Designing a minibinder for a DUF4926 protein

Our target is a DUF4926 domain-containing protein from the Pseudomonas syringae group, with this sequence: MKLTINDVVRLDVDVPEEGLFAGDIGTVVHECVGPGAAYEVEFTDEDGRTLVQLTLLLSQISLAMDVG

We start from this 85-residue minibinder: RNYDLYKGTGLKDTDEPQTLTVTSDESGEELEATATVVESELYPGYKRAKLTVKDKNGKKLKAKPLIAKDNGDDFTFAFAVEKDQ

Computed backbone of the complex, before any changes:
Amino acid sequence: MKLTINDVVRLDVDVPEEGLFAGDIGTVVHECVGPGAAYEVEFTDEDGRTLVQLTLLLSQISLAMDVG
Amino acid sequence: RNYDLYKGTGLKDTDEPQTLTVTSDESGEELEATATVVESELYPGYKRAKLTVKDKNGKKLKAKPLIAKDNGDDFTFAFAVEKDQ
């Protein structure tokens, strides 16, 4: 499955070093060019400010909602 | 963590707040949100909805806004609401 920019994704794994845990919601902001399917995913705080942006593999995330 | 995800569309990029119907992706439940389009502070060119949403009882929900998608004439926006417990 391929994700696109603006897709809402859910973490399937914990990333405790970044304060993120399975179930946390992020948004695809960039598709990474290179081997394997990798994406830049932005995670925001409750005010909508960027908490962190991570490069994640397709195996680490699931599509949560197709925004278009 | 568990989040309930809502989506709305038809949000115009104006300064005037707009009341729009938003729909839960999981349940199909409809709520009304009041929203405006704002710029992302960290990612120029990215937009978000600044929004206030209340449940069916009138209680304000704590909503985490996500990136709004530009459709040309309007925006589709989404937000996450943390499920209790």

Every structure and outcome here comes from computational prediction rather than measurement.

The first mutant is L5W/P65N/I67L, and it scores far below its parent, the starting design. In the parent, the binder's L5 sits on the first strand against target I25, A64 and M65, while loop residues P65 and I67 meet target D47, G48 and T27. The mutant cannot be placed reliably on the target. Tryptophan may be too bulky for leucine's site, but any of these edits could be responsible.

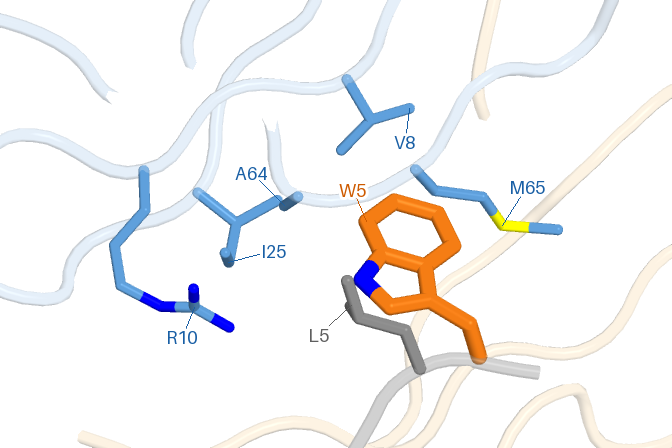
L5W near target V8, R10, I25, A64 and M65, with the old side chain in gray, the new one in orange and the target's residues in blue. Dashes in these pictures mark polar contacts in a single prediction; some don't hold up in repeat predictions, and the text doesn't count them.

Next, E41V/K64Q/L66Y underperforms the parent in silico. Of these loop positions, 41 makes no lasting contact and 64 only brushes the target. Tyrosine at 66 covers target V8 and I25 as leucine did, perhaps fitting that hydrophobic patch less well. Elsewhere, the binder's R48 lets go of target G48.

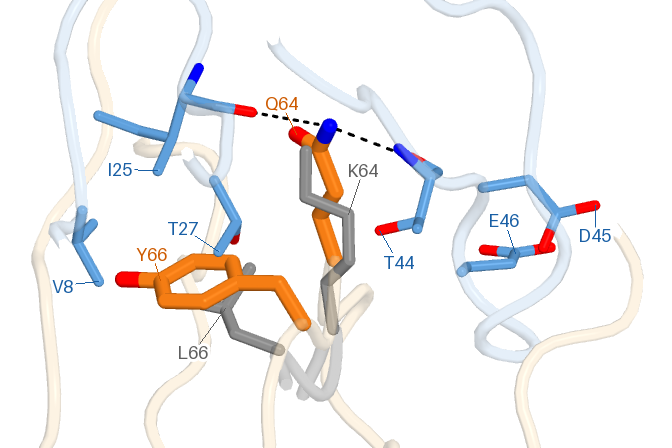
L66Y and K64Q with target V8, I25, T27, T44, D45 and E46.

With L5F/K64L, predicted binding is weaker. Phenylalanine adds target V8 to leucine's old partners, and the binder's L64 settles against target I25 and D45, while its R1 loses a backbone hydrogen bond to target A22. So extra hydrophobic contact does not guarantee an improvement.

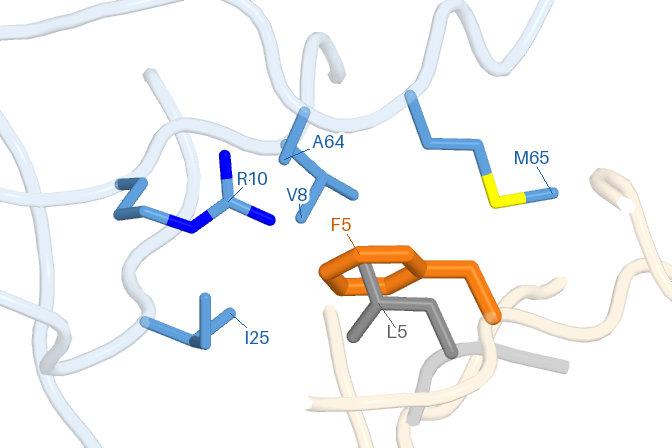
L5F among target V8, R10, I25, A64 and M65.

Now take L42T/A80G, which scores above the parent. Threonine keeps the loop against target T50 and adds a hydrogen bond, something leucine's side chain cannot offer. Glycine on the fifth strand grazes target I25, and the binder's L5, K64 and I67 gain contact with target V8, I25 and E42, respectively. Either edit might help the surfaces settle together. We carry both forward in the new parent.

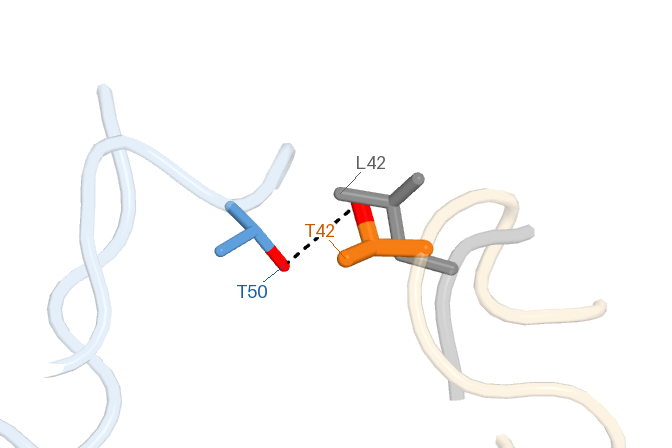
L42T beside target T50.

On that background, S40N/A68M/D84N outperforms the parent in silico. The edited loop residues explain little: N40 just reaches target T50, M68 skims target N6 as alanine did, and N84 has no stable partner. Elsewhere, the binder's I67 gains target T44 and its R48 meets target R49, despite their like charges. Losses include binder R1's salt bridge to target D24 and binder T42's recent hydrogen bond. This mutant becomes the parent.

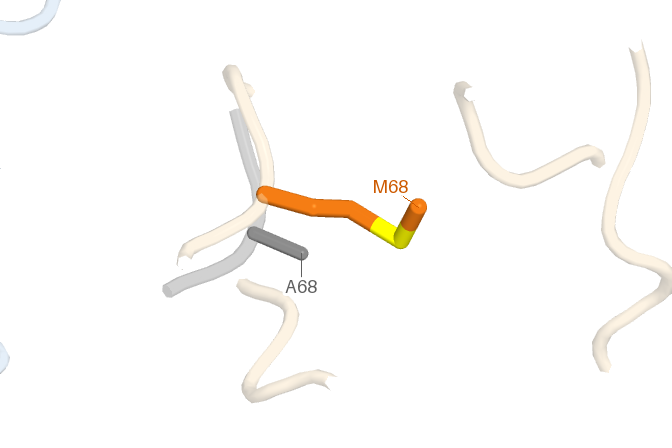
A68M, with no target residue near enough to be drawn.

For D25M/M68T/K69H, predicted binding is much weaker. In the parent, D25 rests on target M65, and K69 lies along target N6, V67 and G68, hydrogen bonding to the G68 backbone. Histidine may lack the reach for that, but the mutant gives no dependable complex in which to check.

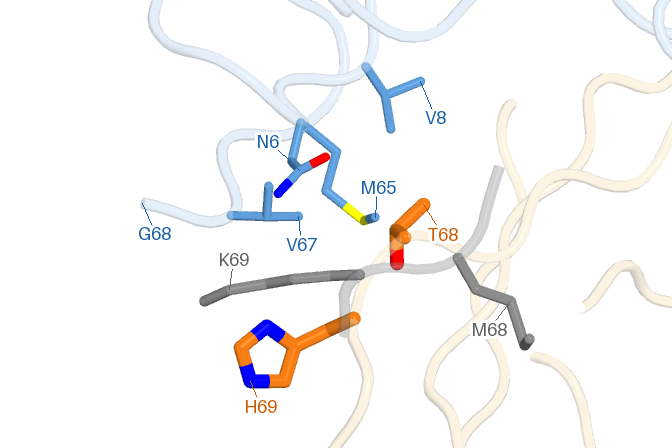
K69H and M68T with target N6, V8, M65, V67 and G68.

The mutant Y43L/R48K/T76L scores far below the parent. Leucine at 43 stays against target E42 but gives up target T50 and tyrosine's hydrogen bond to Q53. On the fourth strand, lysine at 48 touches target G48, where arginine had bonded to the D47 backbone and leaned on R49. Position 76 keeps target V67. The lost hydrogen bonds may matter, though their effects cannot be separated.

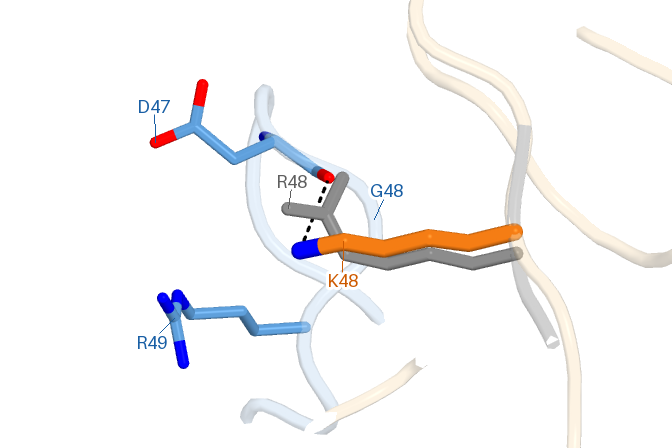
R48K beside target D47, G48 and R49.

Y6F/Y43R/P65T underperforms in silico. Position 6 remains at the fringe of target M65, and arginine at 43 keeps none of tyrosine's firm contacts. Threonine at 65 preserves the backbone hydrogen bond to target T44 and trades contact with D47 for a bond to the E46 backbone. Proline's rigidity may be useful in this loop, since the binder's nearby I67 also loses target T44.

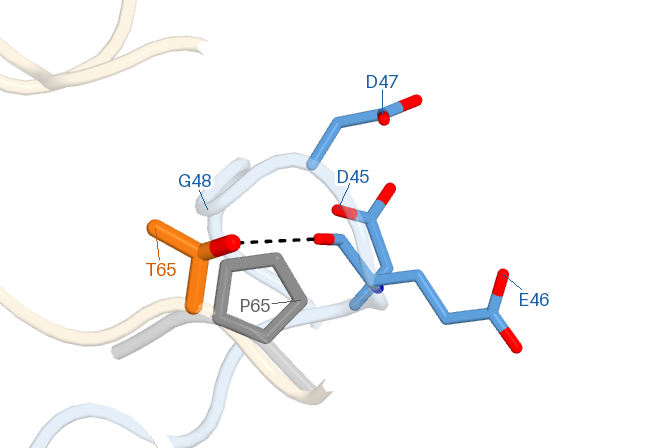
P65T alongside target D45, E46, D47 and G48.

We come to R1L/R48S/K62R, where predicted binding is far weaker. Binder positions 1 and 62 make only glancing contact before and after. The clearest change is at 48, where serine no longer engages target D47 or R49, presumably because it is too short. The binder's I67 again slips off target T44.

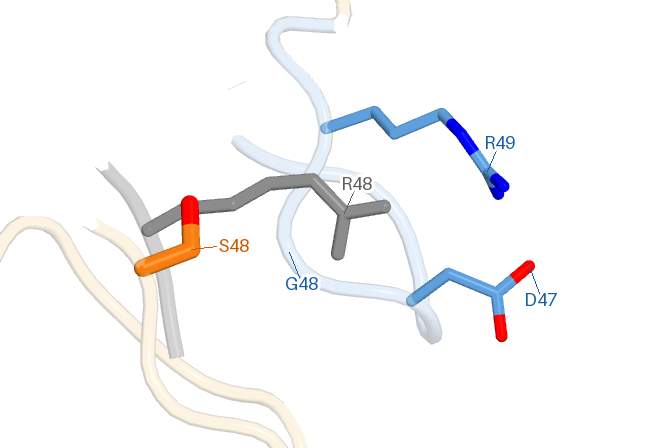
R48S with target D47, G48 and R49.

D25E/L66F/K69N also scores far below the parent, and no trustworthy bound arrangement emerges. The edits alter the binder's partners for target M65, for V8 and I25, and for the tail ending at G68. This is the second aromatic at 66 in a losing mutant, which suggests that leucine fits better, although shortening K69 could matter as much.

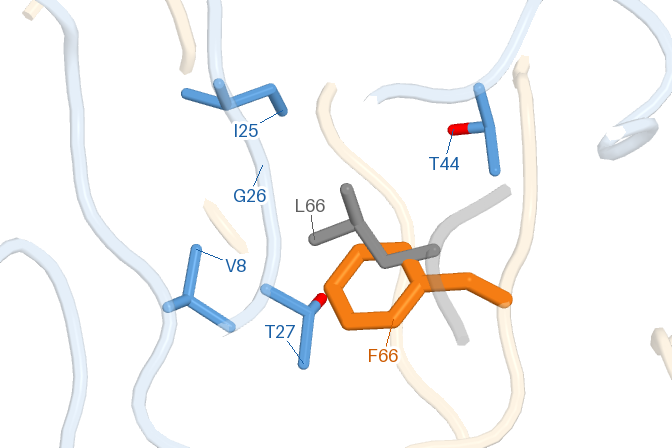
L66F, laid onto the parent's pose, with target V8, I25, G26, T27 and T44.

On the fifth strand, T76F/A78M underperforms by a wide margin in silico. Phenylalanine retains target V67, and methionine reaches target V8, M65 and V67, where alanine only grazed M65. Yet the binder's K7 and K69 lose their hydrogen bonds to the backbone of target D66 and G68. A plausible reading is that the added bulk displaces the target's tail.

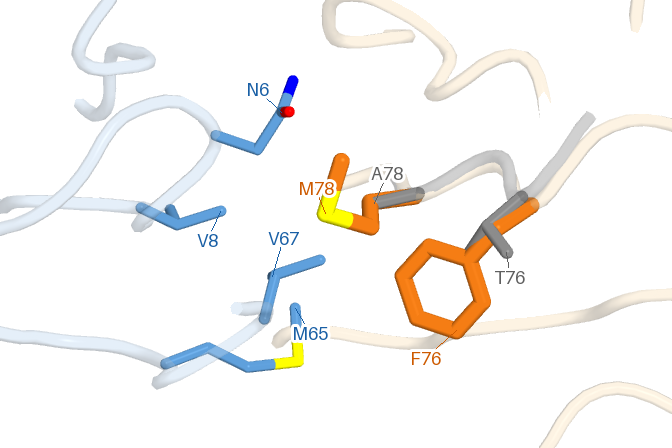
A78M and T76F near target N6, V8, M65 and V67.

With Y3W/P65D/I67E, predicted binding is much weaker, and the binder's placement is uncertain. The parent's Y3 covers target I25, its P65 meets D47 and G48, and its I67 lies across T27, E42 and T44. Two new carboxylates facing this acidic surface would probably be repelled, and the larger ring at 3 may contribute.

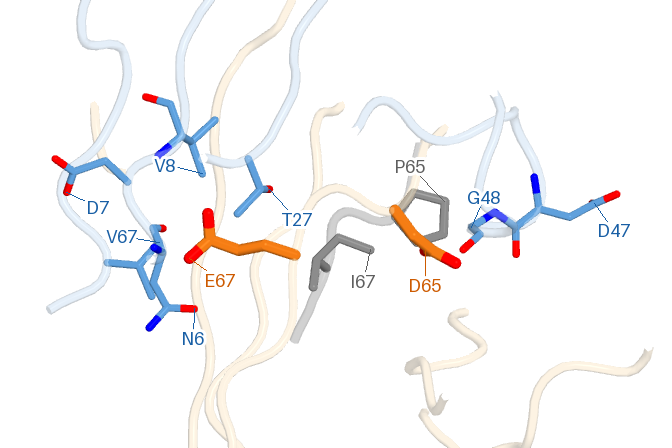
P65D and I67E, laid onto the parent's pose, with target N6, D7, V8, T27, D47, G48 and V67.

T42K/G80A/N84D, which includes two reversions, scores below the parent. Lysine still touches target T50, and position 84 remains uninvolved. Alanine at 80 loses glycine's light touch on target I25, while the binder's L5 loses target V8. Both contacts arrived with L42T/A80G, hinting that those residues help seat the binder.

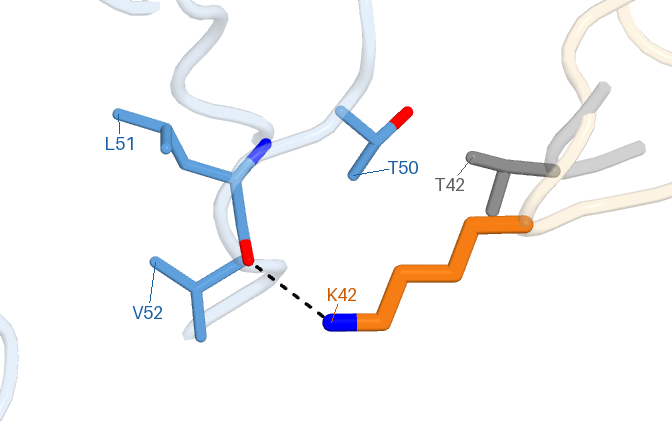
T42K beside target T50, L51 and V52.

In silico, Y3I/R48N/I67L greatly underperforms the parent. Isoleucine at 3 keeps target I25 and adds a backbone hydrogen bond to target R10. Asparagine at 48 bonds to the target's G48 backbone but leaves D47 and R49, and leucine at 67 holds only target T27, dropping E42 and T44. Leucine and isoleucine are the same size, so branching may matter here.

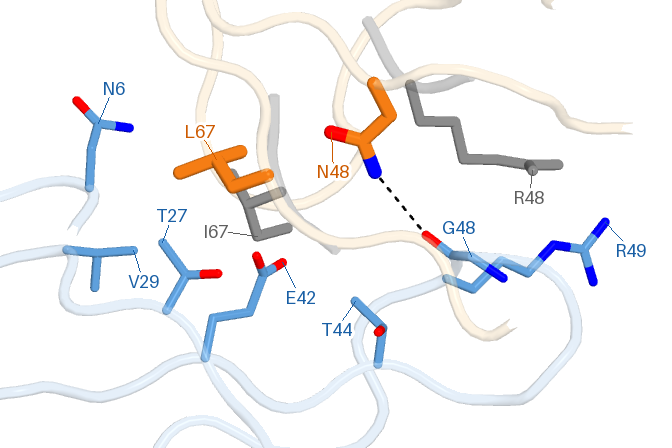
I67L and R48N with target N6, T27, V29, E42, T44, G48 and R49.

Y3H/T42H/I67Y scores far below the parent. The original residues contact target I25, T50 and the patch around T27, respectively, but the new contacts cannot be modelled with confidence. Tyrosine may crowd isoleucine's site, or histidine at 3 may be too polar for target I25.

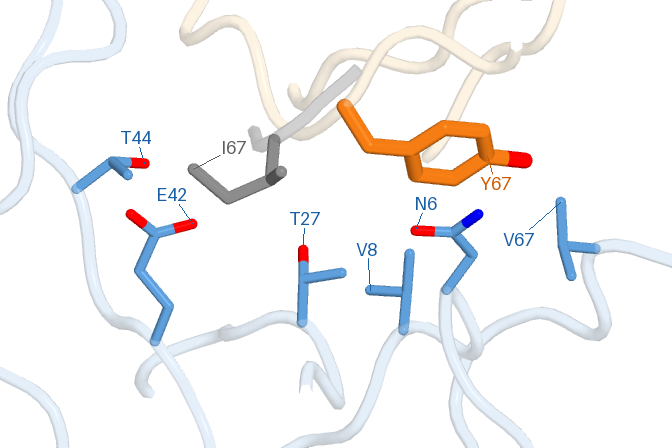
I67Y among target N6, V8, T27, E42, T44 and V67.

For A63N/K64H/I67S, predicted binding is again far weaker, with no reliable complex. The parent's A63 only brushes target E46, but its K64 forms a salt bridge there, which a mostly neutral histidine would struggle to keep. Serine at 67 would also offer much less surface to target T27, E42 and T44.

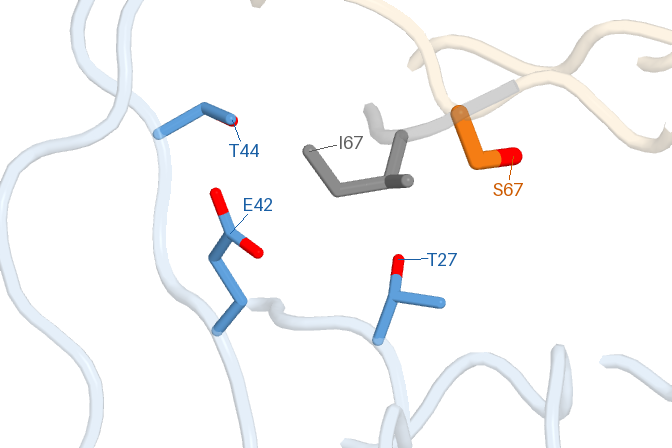
I67S, laid onto the parent's pose, with target T27, E42 and T44.

Next is D25K/N40S/G80A, which underperforms in silico. Position 25 keeps target M65 despite the charge reversal, position 80 still skims target I25, and serine at 40 loses a faint contact with target T50. The binder's R48 swings from target D47 and R49 back to E42 and G48, its partners at the start. Asparagine at 40 may therefore influence where that arginine sits.

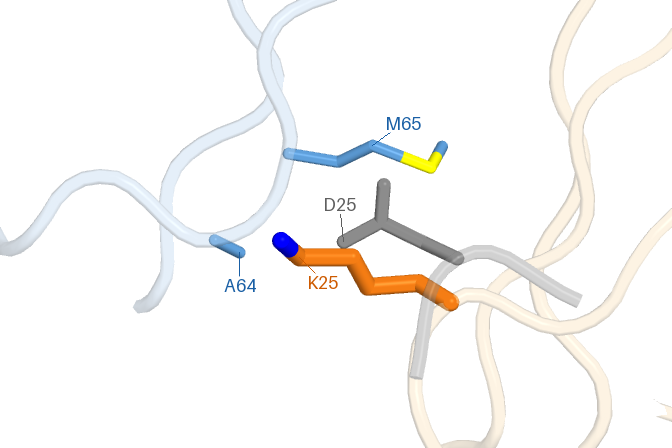
D25K next to target A64 and M65.

N40H/I67V scores below the parent. Histidine gains a hydrogen bond to target E42, while valine keeps target T27 but exchanges E42 and T44 for the target's N6 and V67. The binder's L5 also loses target I25, and its K7 loses the bond to target D66, suggesting a less favorable seating overall.

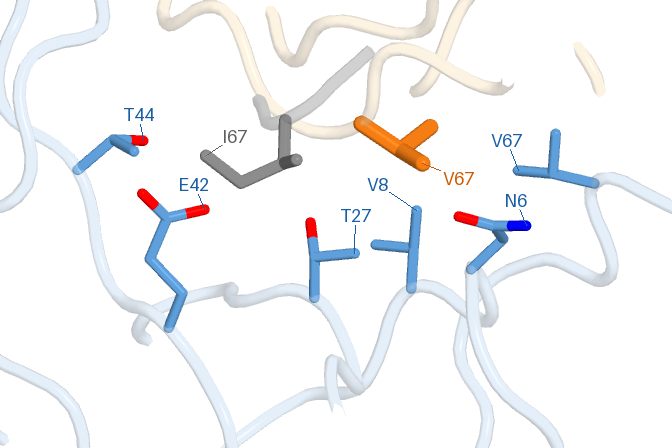
I67V with target N6, V8, T27, E42, T44 and V67.

With N2E/Y43V/K62E, predicted binding is stronger, and the edits are kept. Neither glutamate has a stable partner, where the old residues grazed target G23 and E46. Valine at 43 gives up target E42 and Q53 but stays on T50, and the binder's N40 and T42 now hydrogen bond to that threonine's backbone, with N40 reaching its side chain too. Valine may let the loop draw closer, though smaller size is no guarantee, since leucine here was part of a much poorer mutant.

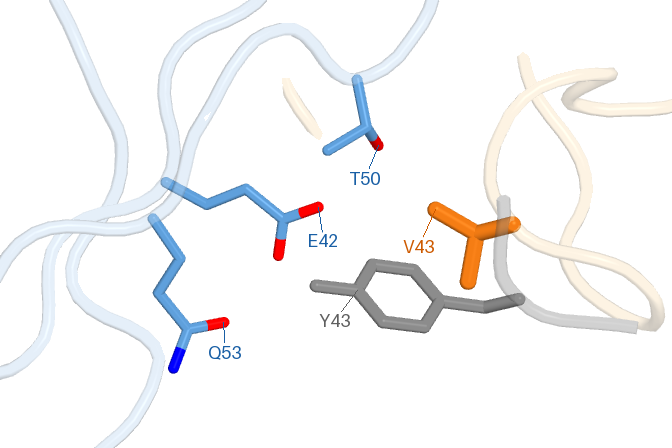
Y43V near target E42, T50 and Q53.

That mutant is the best overall. It carries N2E/S40N/L42T/Y43V/K62E/A68M/A80G/D84N, scores far above the starting design and has a confidently predicted interface. Here is its sequence: REYDLYKGTGLKDTDEPQTLTVTSDESGEELEATATVVENETVPGYKRAKLTVKDKNGKKLEAKPLIMKDNGDDFTFAFGVEKNQ

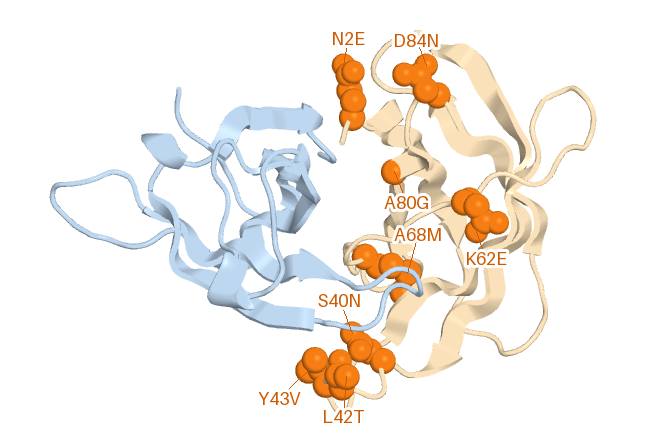
The whole final complex, with the target in pale blue, the binder in pale orange and side chains that differ from the start as orange spheres.

So what does this target want? Because the edits always came in groups, each preference is an inference. The predictions favor moderately sized hydrophobic residues over target V8, I25, A64 and M65, supplied by binder L5 and L66 with Y3 alongside. They favor isoleucine at 67, spanning target T27, E42 and T44. Along the target's acidic loop, they favor binder K64 pairing with E46, proline at 65 against D47 and G48, and a long arginine at 48 reaching the D47 backbone.

Around target T50, the favored residues are small hydrogen bonders, binder N40 and T42, beside a compact V43, while binder E41 pairs with target R49. Lysines at 7 and 69 hold the backbone of the target's tail, and glycine appears preferable to alanine at 80. The predictions argue against aromatics at 5 and 66, extra bulk at 76 and 78, acidic residues at 65 and 67, and shortening R48 or replacing I67.